User: The target is the outer membrane subunit of the bacteriophage N4 receptor from Enterobacterales, possibly just one domain of it.

Target sequence: MRILLAAANTAQAAGNGAARDRWLQQAEQRGLGNNALYRWLHAQRYIPGQPELALNDLTRSINIAPSANAYVARATIYRQRHNVPAAVSDLRAALELEPNNSNTQAALGYALWDSGDIAQSRKMLEQAHKGLPDDPALIRQLALREPASG

Starting binder sequence: DEDESIAEEVIEILEKSATAEEAKEIVREIKKRFEKAKKNGIPNSSFIAFLLESLPSQISKIQSRLSS

The predicted pose of the binder on its target:
């Protein structure tokens, strides 16, 4: 039972959606449909082309057992759908679970910029930069967001 | 058995998806550990699942390097 979800998770990480989905079907047949990892992996089959179905699965996954990766994925979809307040809420929840995740800090910084909260955006991007000092996207974004007085 | 067959397929998928030499070395080490467990007569579902649970972290490394 547990091996099916581990195998599907591995297939997802390796980019093999067909194997992921085959093992998810077997897991569902054995009653694992009310499992947070199952729901998280099931959501991946709908990203990016079917965001409403992905949101449904991610929300179910979070309701069963909150996880940082599920919050981040849902926030990404909320941003794509222009729901910046929901994206910010989810990214903050992800950081409550994993406070030092630099990629999540960057995502929150970008979402805060979209909401017009430039001061908090800059703070979050600077925190993300500490964990990703050579990330060219963060370096560029911090340069673009510098105060005019330098 | 069924769990061993699933584990073998997982390893095969990883072998096909790994392109960087460092990622290939990680996959070879995982395969070596799996074959050693089979020789030592430890082929139960709990052990195989435990062995594969370390793969998400290692696969994240492989995925990161392949996408960069």
């Amino acid at each position: 039972m547990r091996i099916l979800l581990a195998a599907a998770n591995t297939a997802q990480a390796a980019g093999n959606g067909a194997a992921r989905d085959r093992w998810l079907q077997q897991a569902e047949q054995r009653g694992l449909g009310n499992n947070a990892l199952y729901r998280w992996l099931h959501a991946q089959r709908y990203i990016p082309g079917q965001p409403e179905l992905a949101l449904n699965d991610l929300t179910r996954s979070i309701n069963i057992a909150p996880s940082a990766n599920a919050y981040v994925a849902r926030a990404t979809i909320y941003r794509q759908r222009h729901n910046v307040p929901a994206a910010v809420s989810d990214l903050r929840a992800a950081l409550e679970l994993e406070p030092n995740n630099s990629n999540t800090q960057a995502a929150l910084g970008y979402a805060l910029w979209d909401s017009g909260d430039i001061a908090q955006s800059r703070k979050m991007l600077e925190q993300a930069h500490k964990g990703l000092p050579d990330d060219p996207a963060l370096i560029r974004q911090l340069a673009l967001r510098e105060p005019a007085s330098g | 058995d069924e769990d061993e067959s699933i584990a073998e397929e997982v390893i095969e998928i990883l072998e096909k998806s790994a392109t960087a030499e460092e990622a290939k070395e990680i996959v070879r080490e995982i395969k070596k550990r799996f074959e050693k467990a089979k020789k030592n007569g430890i082929p139960n579902s709990s052990f195989i699942a435990f062995l594969l649970e370390s793969l998400p972290s290692q696969i994240s490394k492989i995925q990161s390097r392949l996408s960069s």

All structures and binding effects discussed here are computed predictions, not measurements.

The first candidate is I48->L in the binder's third helix, where I48 rests against target I3. What happens?

Advisor: Predicted affinity is higher, so L48 is carried forward. It still meets target I3, and binder E53 gains a contact with target A6. Leucine branches farther from the backbone, which may let the helix settle more comfortably.

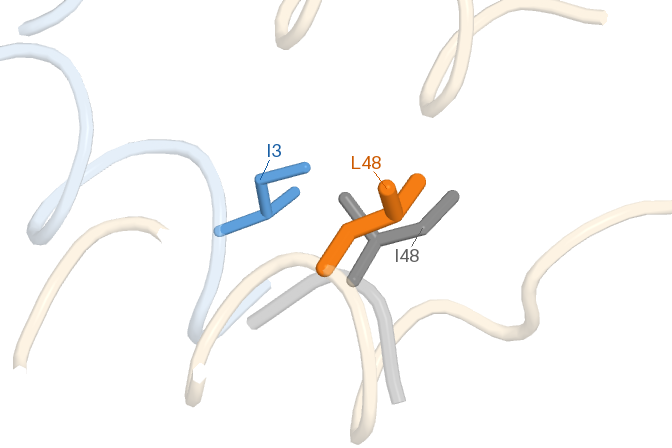
The I48->L change beside target I3, with the old side chain in gray, the new one in orange and target residues in blue. Throughout, dashed lines are the polar contacts of just the one model drawn; only those that persist from model to model count as bonds in the text.

User: What about S17->E with E53->W? Binder S17 touches target A14, while binder E53 forms a salt bridge with target R2 and contacts A6.

Advisor: The pair is predicted to impair binding severely and is dropped. No reliable bound arrangement emerges. Losing the salt bridge or crowding target A14 could each be responsible.

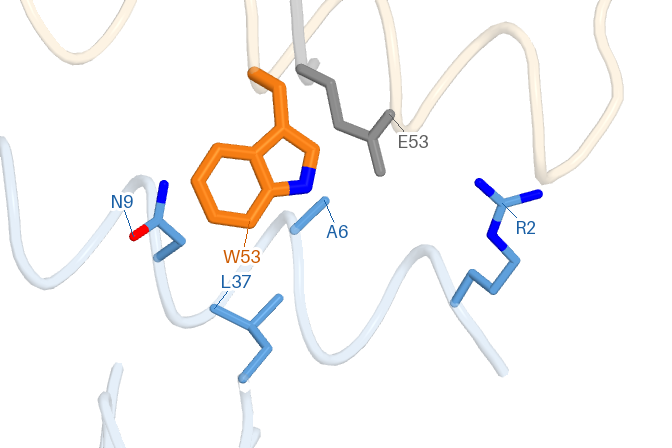
The E53->W change with target R2, A6, N9 and L37.

User: Next come E9->I and L52->N. Binder E9 pairs with target R22 and lies against W23, and binder L52 meets target I3.

Advisor: Predicted affinity is much lower, and the binder's placement becomes uncertain. One change removes a charge pair and the other makes a hydrophobic contact polar, so either might be at fault.

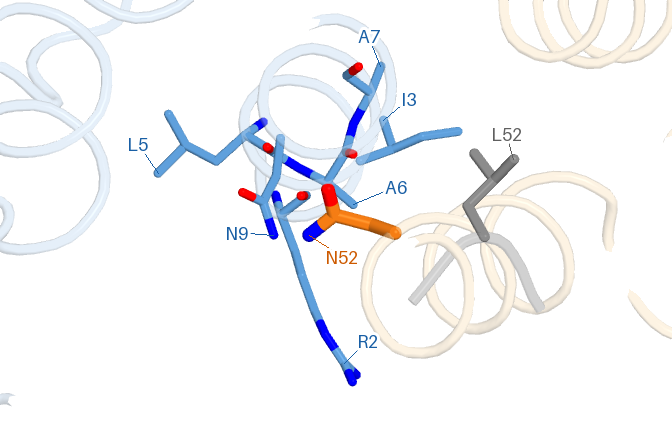
The L52->N change, overlaid on the earlier design's pose, with target R2, I3, L5, A6, A7 and N9.

User: And A49->V with I59->L? Both are in the third helix, where A49 grazes target I3 and A6, and I59 has no lasting target contact.

Advisor: Predicted affinity is essentially unchanged, so neither is kept. V49 sits against target R2 and I3, L59 makes no stable contact, and binder E53 loses target A6. The gains and losses may cancel.

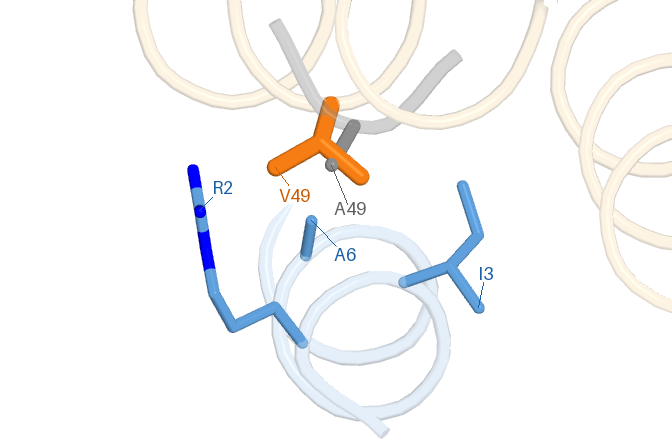
The A49->V change near target R2, I3 and A6.

User: What does S17->T do alone, at the binder's contact with target A14?

Advisor: It is predicted to impair binding greatly, leaving no dependable model of the complex. Threonine adds only a methyl group, so this spot may have little room, which would also fit the candidate containing glutamate here.

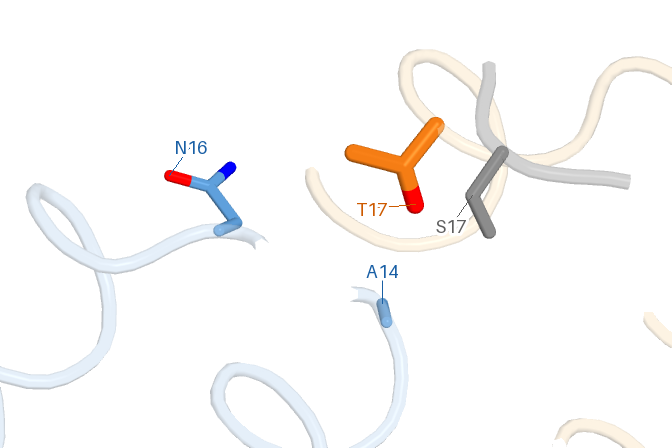
The S17->T change beside target A14 and N16.

User: How about I13->E in the first helix? The isoleucine lies against target N16 and W23.

Advisor: Predicted affinity is lower, and I13 stays. The glutamate forms a salt bridge with target R22 and a hydrogen bond to W23, but these apparently do not repay the loss of hydrophobic cover on the tryptophan.

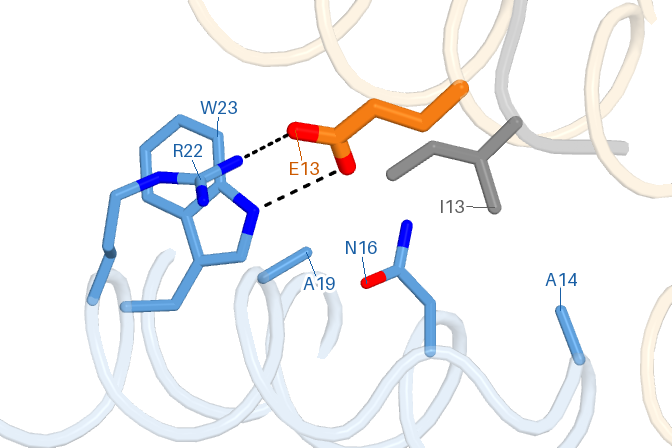
The I13->E change among target A14, N16, A19, R22 and W23.

User: The next candidate combines E2->I and E53->D. Binder E2 has a salt bridge to target R30, and binder E53 engages target R2 and A6.

Advisor: Together they are predicted to impair binding sharply, and no convincing docking remains. Removing one acid and shortening another may disrupt both arginine pairings, though their shares cannot be separated.

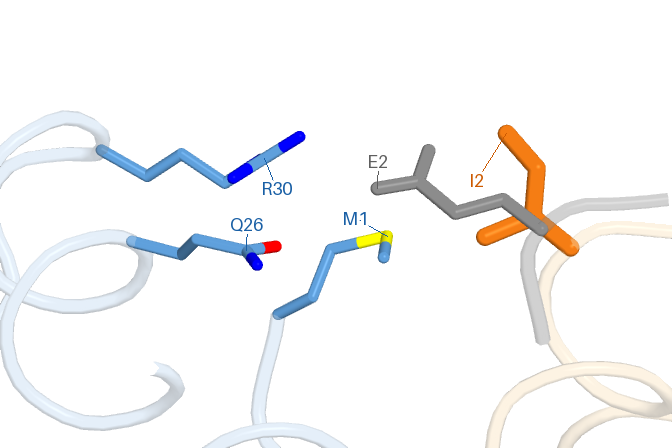
The E2->I change with target M1, Q26 and R30.

User: What about S60->R and Q63->K, late in the third helix? S60 only brushes target A13, and Q63 has no consistent partner.

Advisor: Predicted affinity is much higher, making this the best design so far. R60 hydrogen-bonds to target N9 and lies against A13 and W40. K63 hydrogen-bonds to the backbone of target A13 and A14 and also rests on A14. Binder L55, P56 and I59 pick up target T10, N9 and A13 respectively, while binder E53 loses target A6.

The long side chains probably anchor this stretch of helix, and lysine suits the exposed carbonyls where a target helix ends. Neither change can be credited alone.

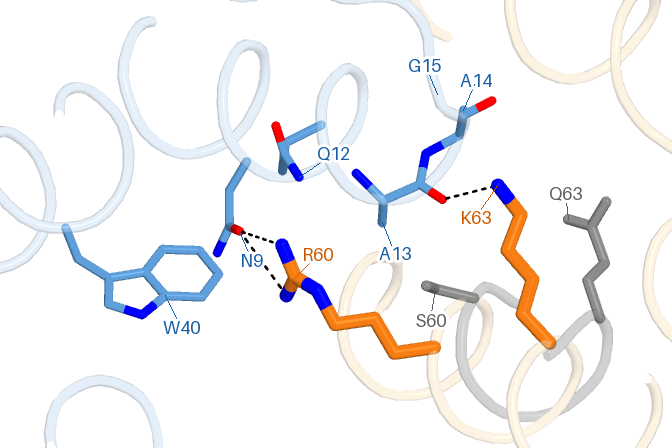
The S60->R and Q63->K changes, with the old binder overlaid on the new pose, near target N9, Q12, A13, A14, G15 and W40.

User: With those in place, what does E53->P do? Binder E53 lies along target R2 and forms a salt bridge with it.

Advisor: It is predicted to impair binding heavily. P53 has no lasting target contact, and binder A49, L52 and L55 lose target R2, I3 and T10 respectively. Besides removing the charge, proline probably distorts the helix.

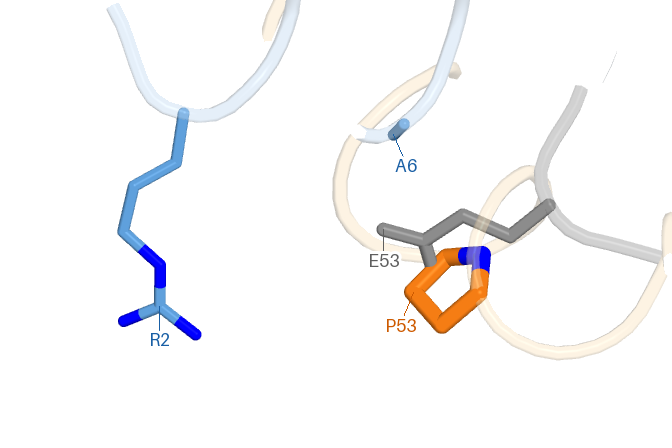
The E53->P change near target R2 and A6.

User: And E9->D, where the binder's glutamate meets target R22 and W23?

Advisor: Predicted affinity is far lower, with no trustworthy bound position. The charge is preserved, so glutamate's extra length probably matters for reaching the arginine and covering the tryptophan. Aspartate is also less favorable in helices.

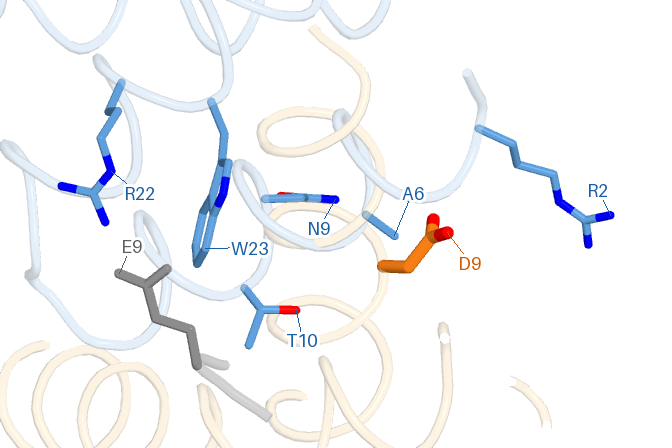
The E9->D change, overlaid on the earlier design's pose, with target R2, A6, N9, T10, R22 and W23.

User: Next are A49->M and L55->Q. Binder A49 now sits against target R2 and I3, and binder L55 against target T10.

Advisor: This candidate is predicted to impair binding badly and has no well-defined placement. Methionine may be too large, or glutamine may weaken a hydrophobic contact.

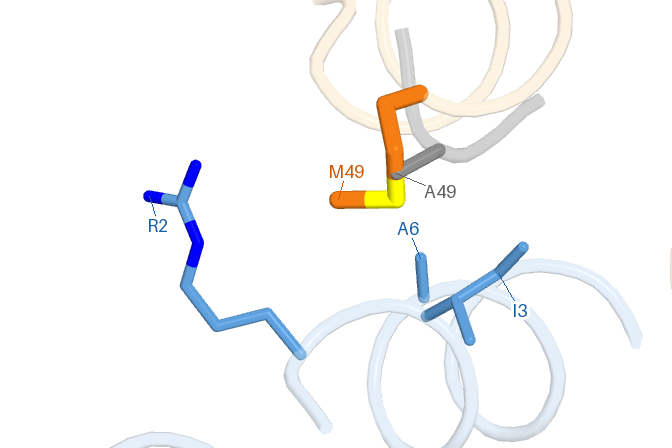
The A49->M change beside target R2, I3 and A6.

User: What about E53->K, reversing the charge of the binder residue paired with target R2?

Advisor: Predicted affinity is lower. K53 holds no steady contact, and binder A49 and L52 both lose target I3. The salt bridge is gone, and repulsion from the arginine may shift the helix.

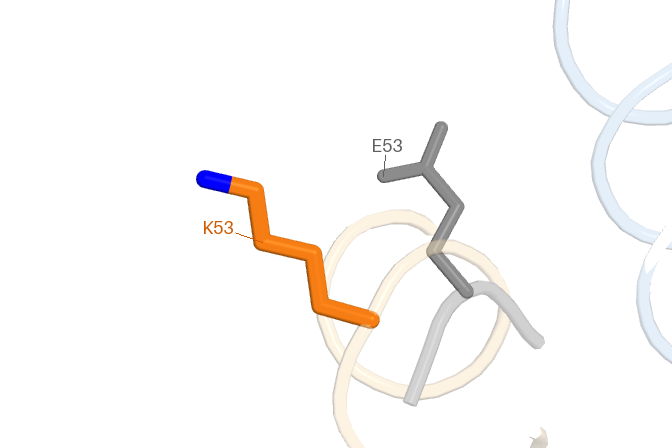
The E53->K change, with the old binder overlaid on the new pose and no target residue close enough to draw.

User: How do E9->T and V10->F fare? Binder E9 contacts target R22 and W23, and binder V10 nestles among target A7, T10 and W23.

Advisor: Predicted affinity is much lower, and the complex cannot be modelled with confidence. Threonine cannot make the salt bridge, and phenylalanine may overfill the valine's space. Either could be enough.

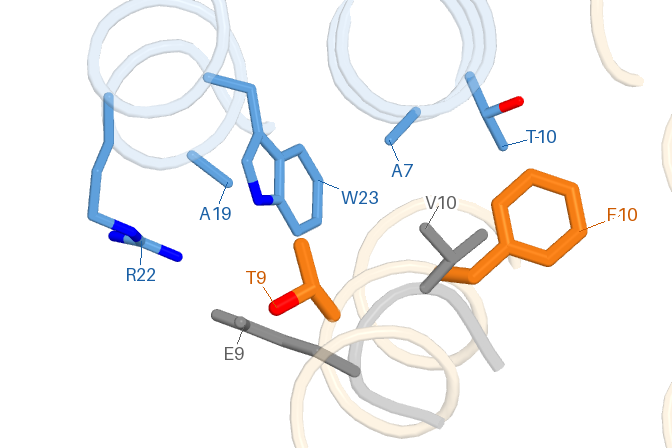
The V10->F and E9->T changes, overlaid on the earlier design's pose, with target A7, T10, A19, R22 and W23.

User: And E53->D by itself, at the binder's salt bridge to target R2?

Advisor: It is predicted to impair binding, so E53 stays. Aspartate only skims target A6 and no longer pairs with R2. Taken with the other replacements here, this suggests that both negative charge and reach matter.

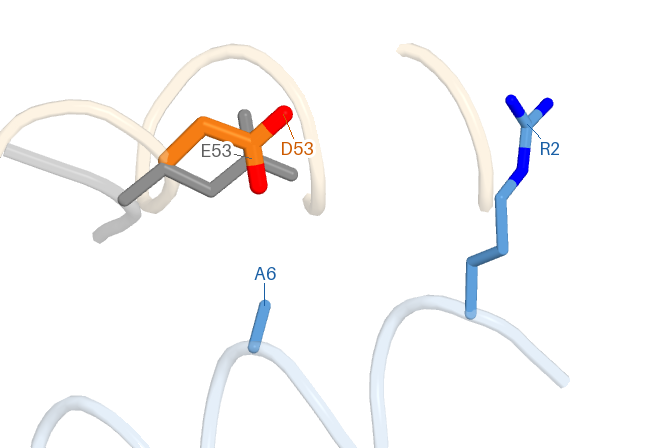
The E53->D change with target R2 and A6.

User: What about I30->T with F50->E? Binder I30, in the second helix, has no regular target contact, and binder F50, in the third, lightly touches target R2.

Advisor: The pair is predicted to improve binding and becomes the best design so far. E50 forms a salt bridge with target R2, while T30 still has no steady partner. Binder L52 gains target A7 and a backbone hydrogen bond to target T10, and binder L48 loses target I3. Another acid beside the arginine is a plausible explanation, but its effect is not isolated from that of T30.

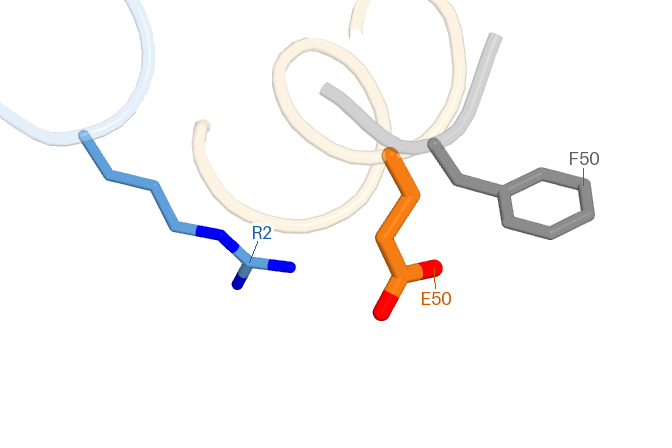
The F50->E change beside target R2.

User: From there, what does A49->I do? The binder's alanine still touches target R2 and I3.

Advisor: Predicted affinity is far lower, and no credible binding arrangement is found. Space here seems limited: valine was tolerated alongside I59->L in an earlier design, but the larger isoleucine may not fit, and the same could hold for methionine.

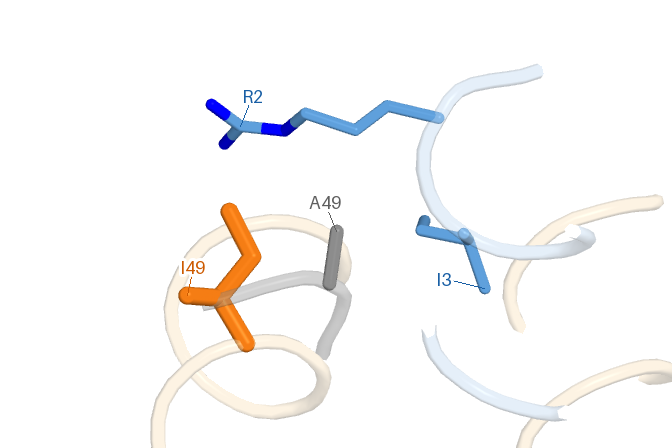
The A49->I change near target R2 and I3.

User: Next are D3->E and A7->V in the binder's first helix. D3 leans on target I3, and binder A7 has no persistent target contact.

Advisor: They are predicted to impair binding greatly. E3 keeps the contact with target I3, V7 grazes it, and binder K63 regains a contact with target A14. However, binder E50 loses its salt bridge to target R2, E53 stops lying along that arginine, and binder L52 loses its hydrogen bond to target T10. Added bulk near target I3 may displace the third helix.

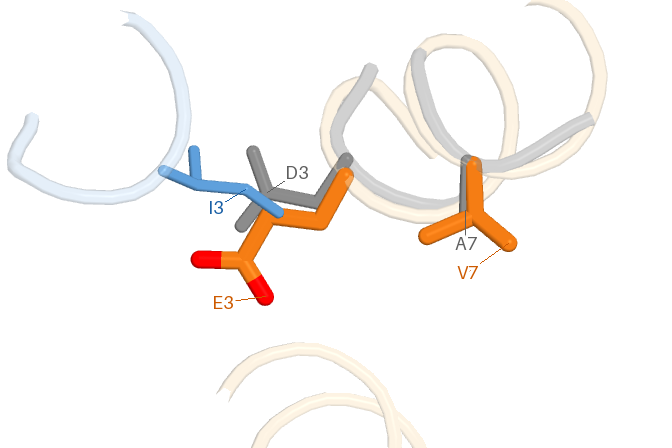
The D3->E and A7->V changes beside target I3.

User: And I6->L with I13->V? Binder I6 touches target I3 and W23, and binder I13 touches W23.

Advisor: Predicted affinity is lower, so neither is kept. L6 adds target L4 and A7 to its contacts, and V13 adds target N16 and A19. Meanwhile, binder E50 loses its salt bridge to target R2, binder L52 loses target A7, and binder S64 loses a hydrogen bond to target N103. A closer fit of the first helix may come at the third helix's expense.

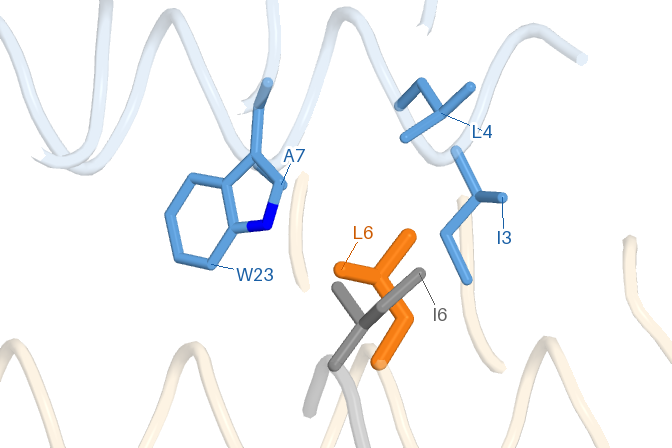
The I6->L change among target I3, L4, A7 and W23.

User: Which design is best overall, and what does this target want from a binder?

Advisor: The best carries I30->T, I48->L, F50->E, S60->R and Q63->K. Its predicted affinity is much higher than the starting binder's, and its interface is modelled with confidence.

Final sequence: DEDESIAEEVIEILEKSATAEEAKEIVRETKKRFEKAKKNGIPNSSFLAELLESLPSQIRKIKSRLSS

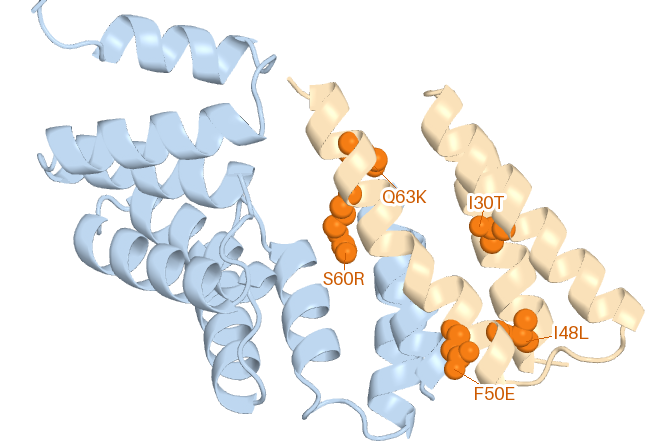
The whole final complex, with the target in pale blue, the binder in pale orange and side chains that differ from the start as orange spheres.

The predictions favor a hydrophobic center flanked by charge pairs. Binder I6, V10, I13, L14, L52 and L55 cover the patch formed by target I3, A7, T10 and W23, and medium-sized aliphatic side chains appear to suit it. Glutamates face the target's arginines: binder E2 with R30, E9 with R22, and E50 and E53 with R2. Late in the third helix, long basic residues at binder positions 60 and 63 are favored as a pair, reaching target N9, W40 and the backbone of A13 and A14.

The predictions argue against shortening binder E9 or E53 to aspartate, putting lysine or proline at 53, or placing an acid at 13. They also favor keeping binder positions 17 and 49 small. New contacts are worth judging across the whole interface, since a local gain can come with losses on the neighboring helix.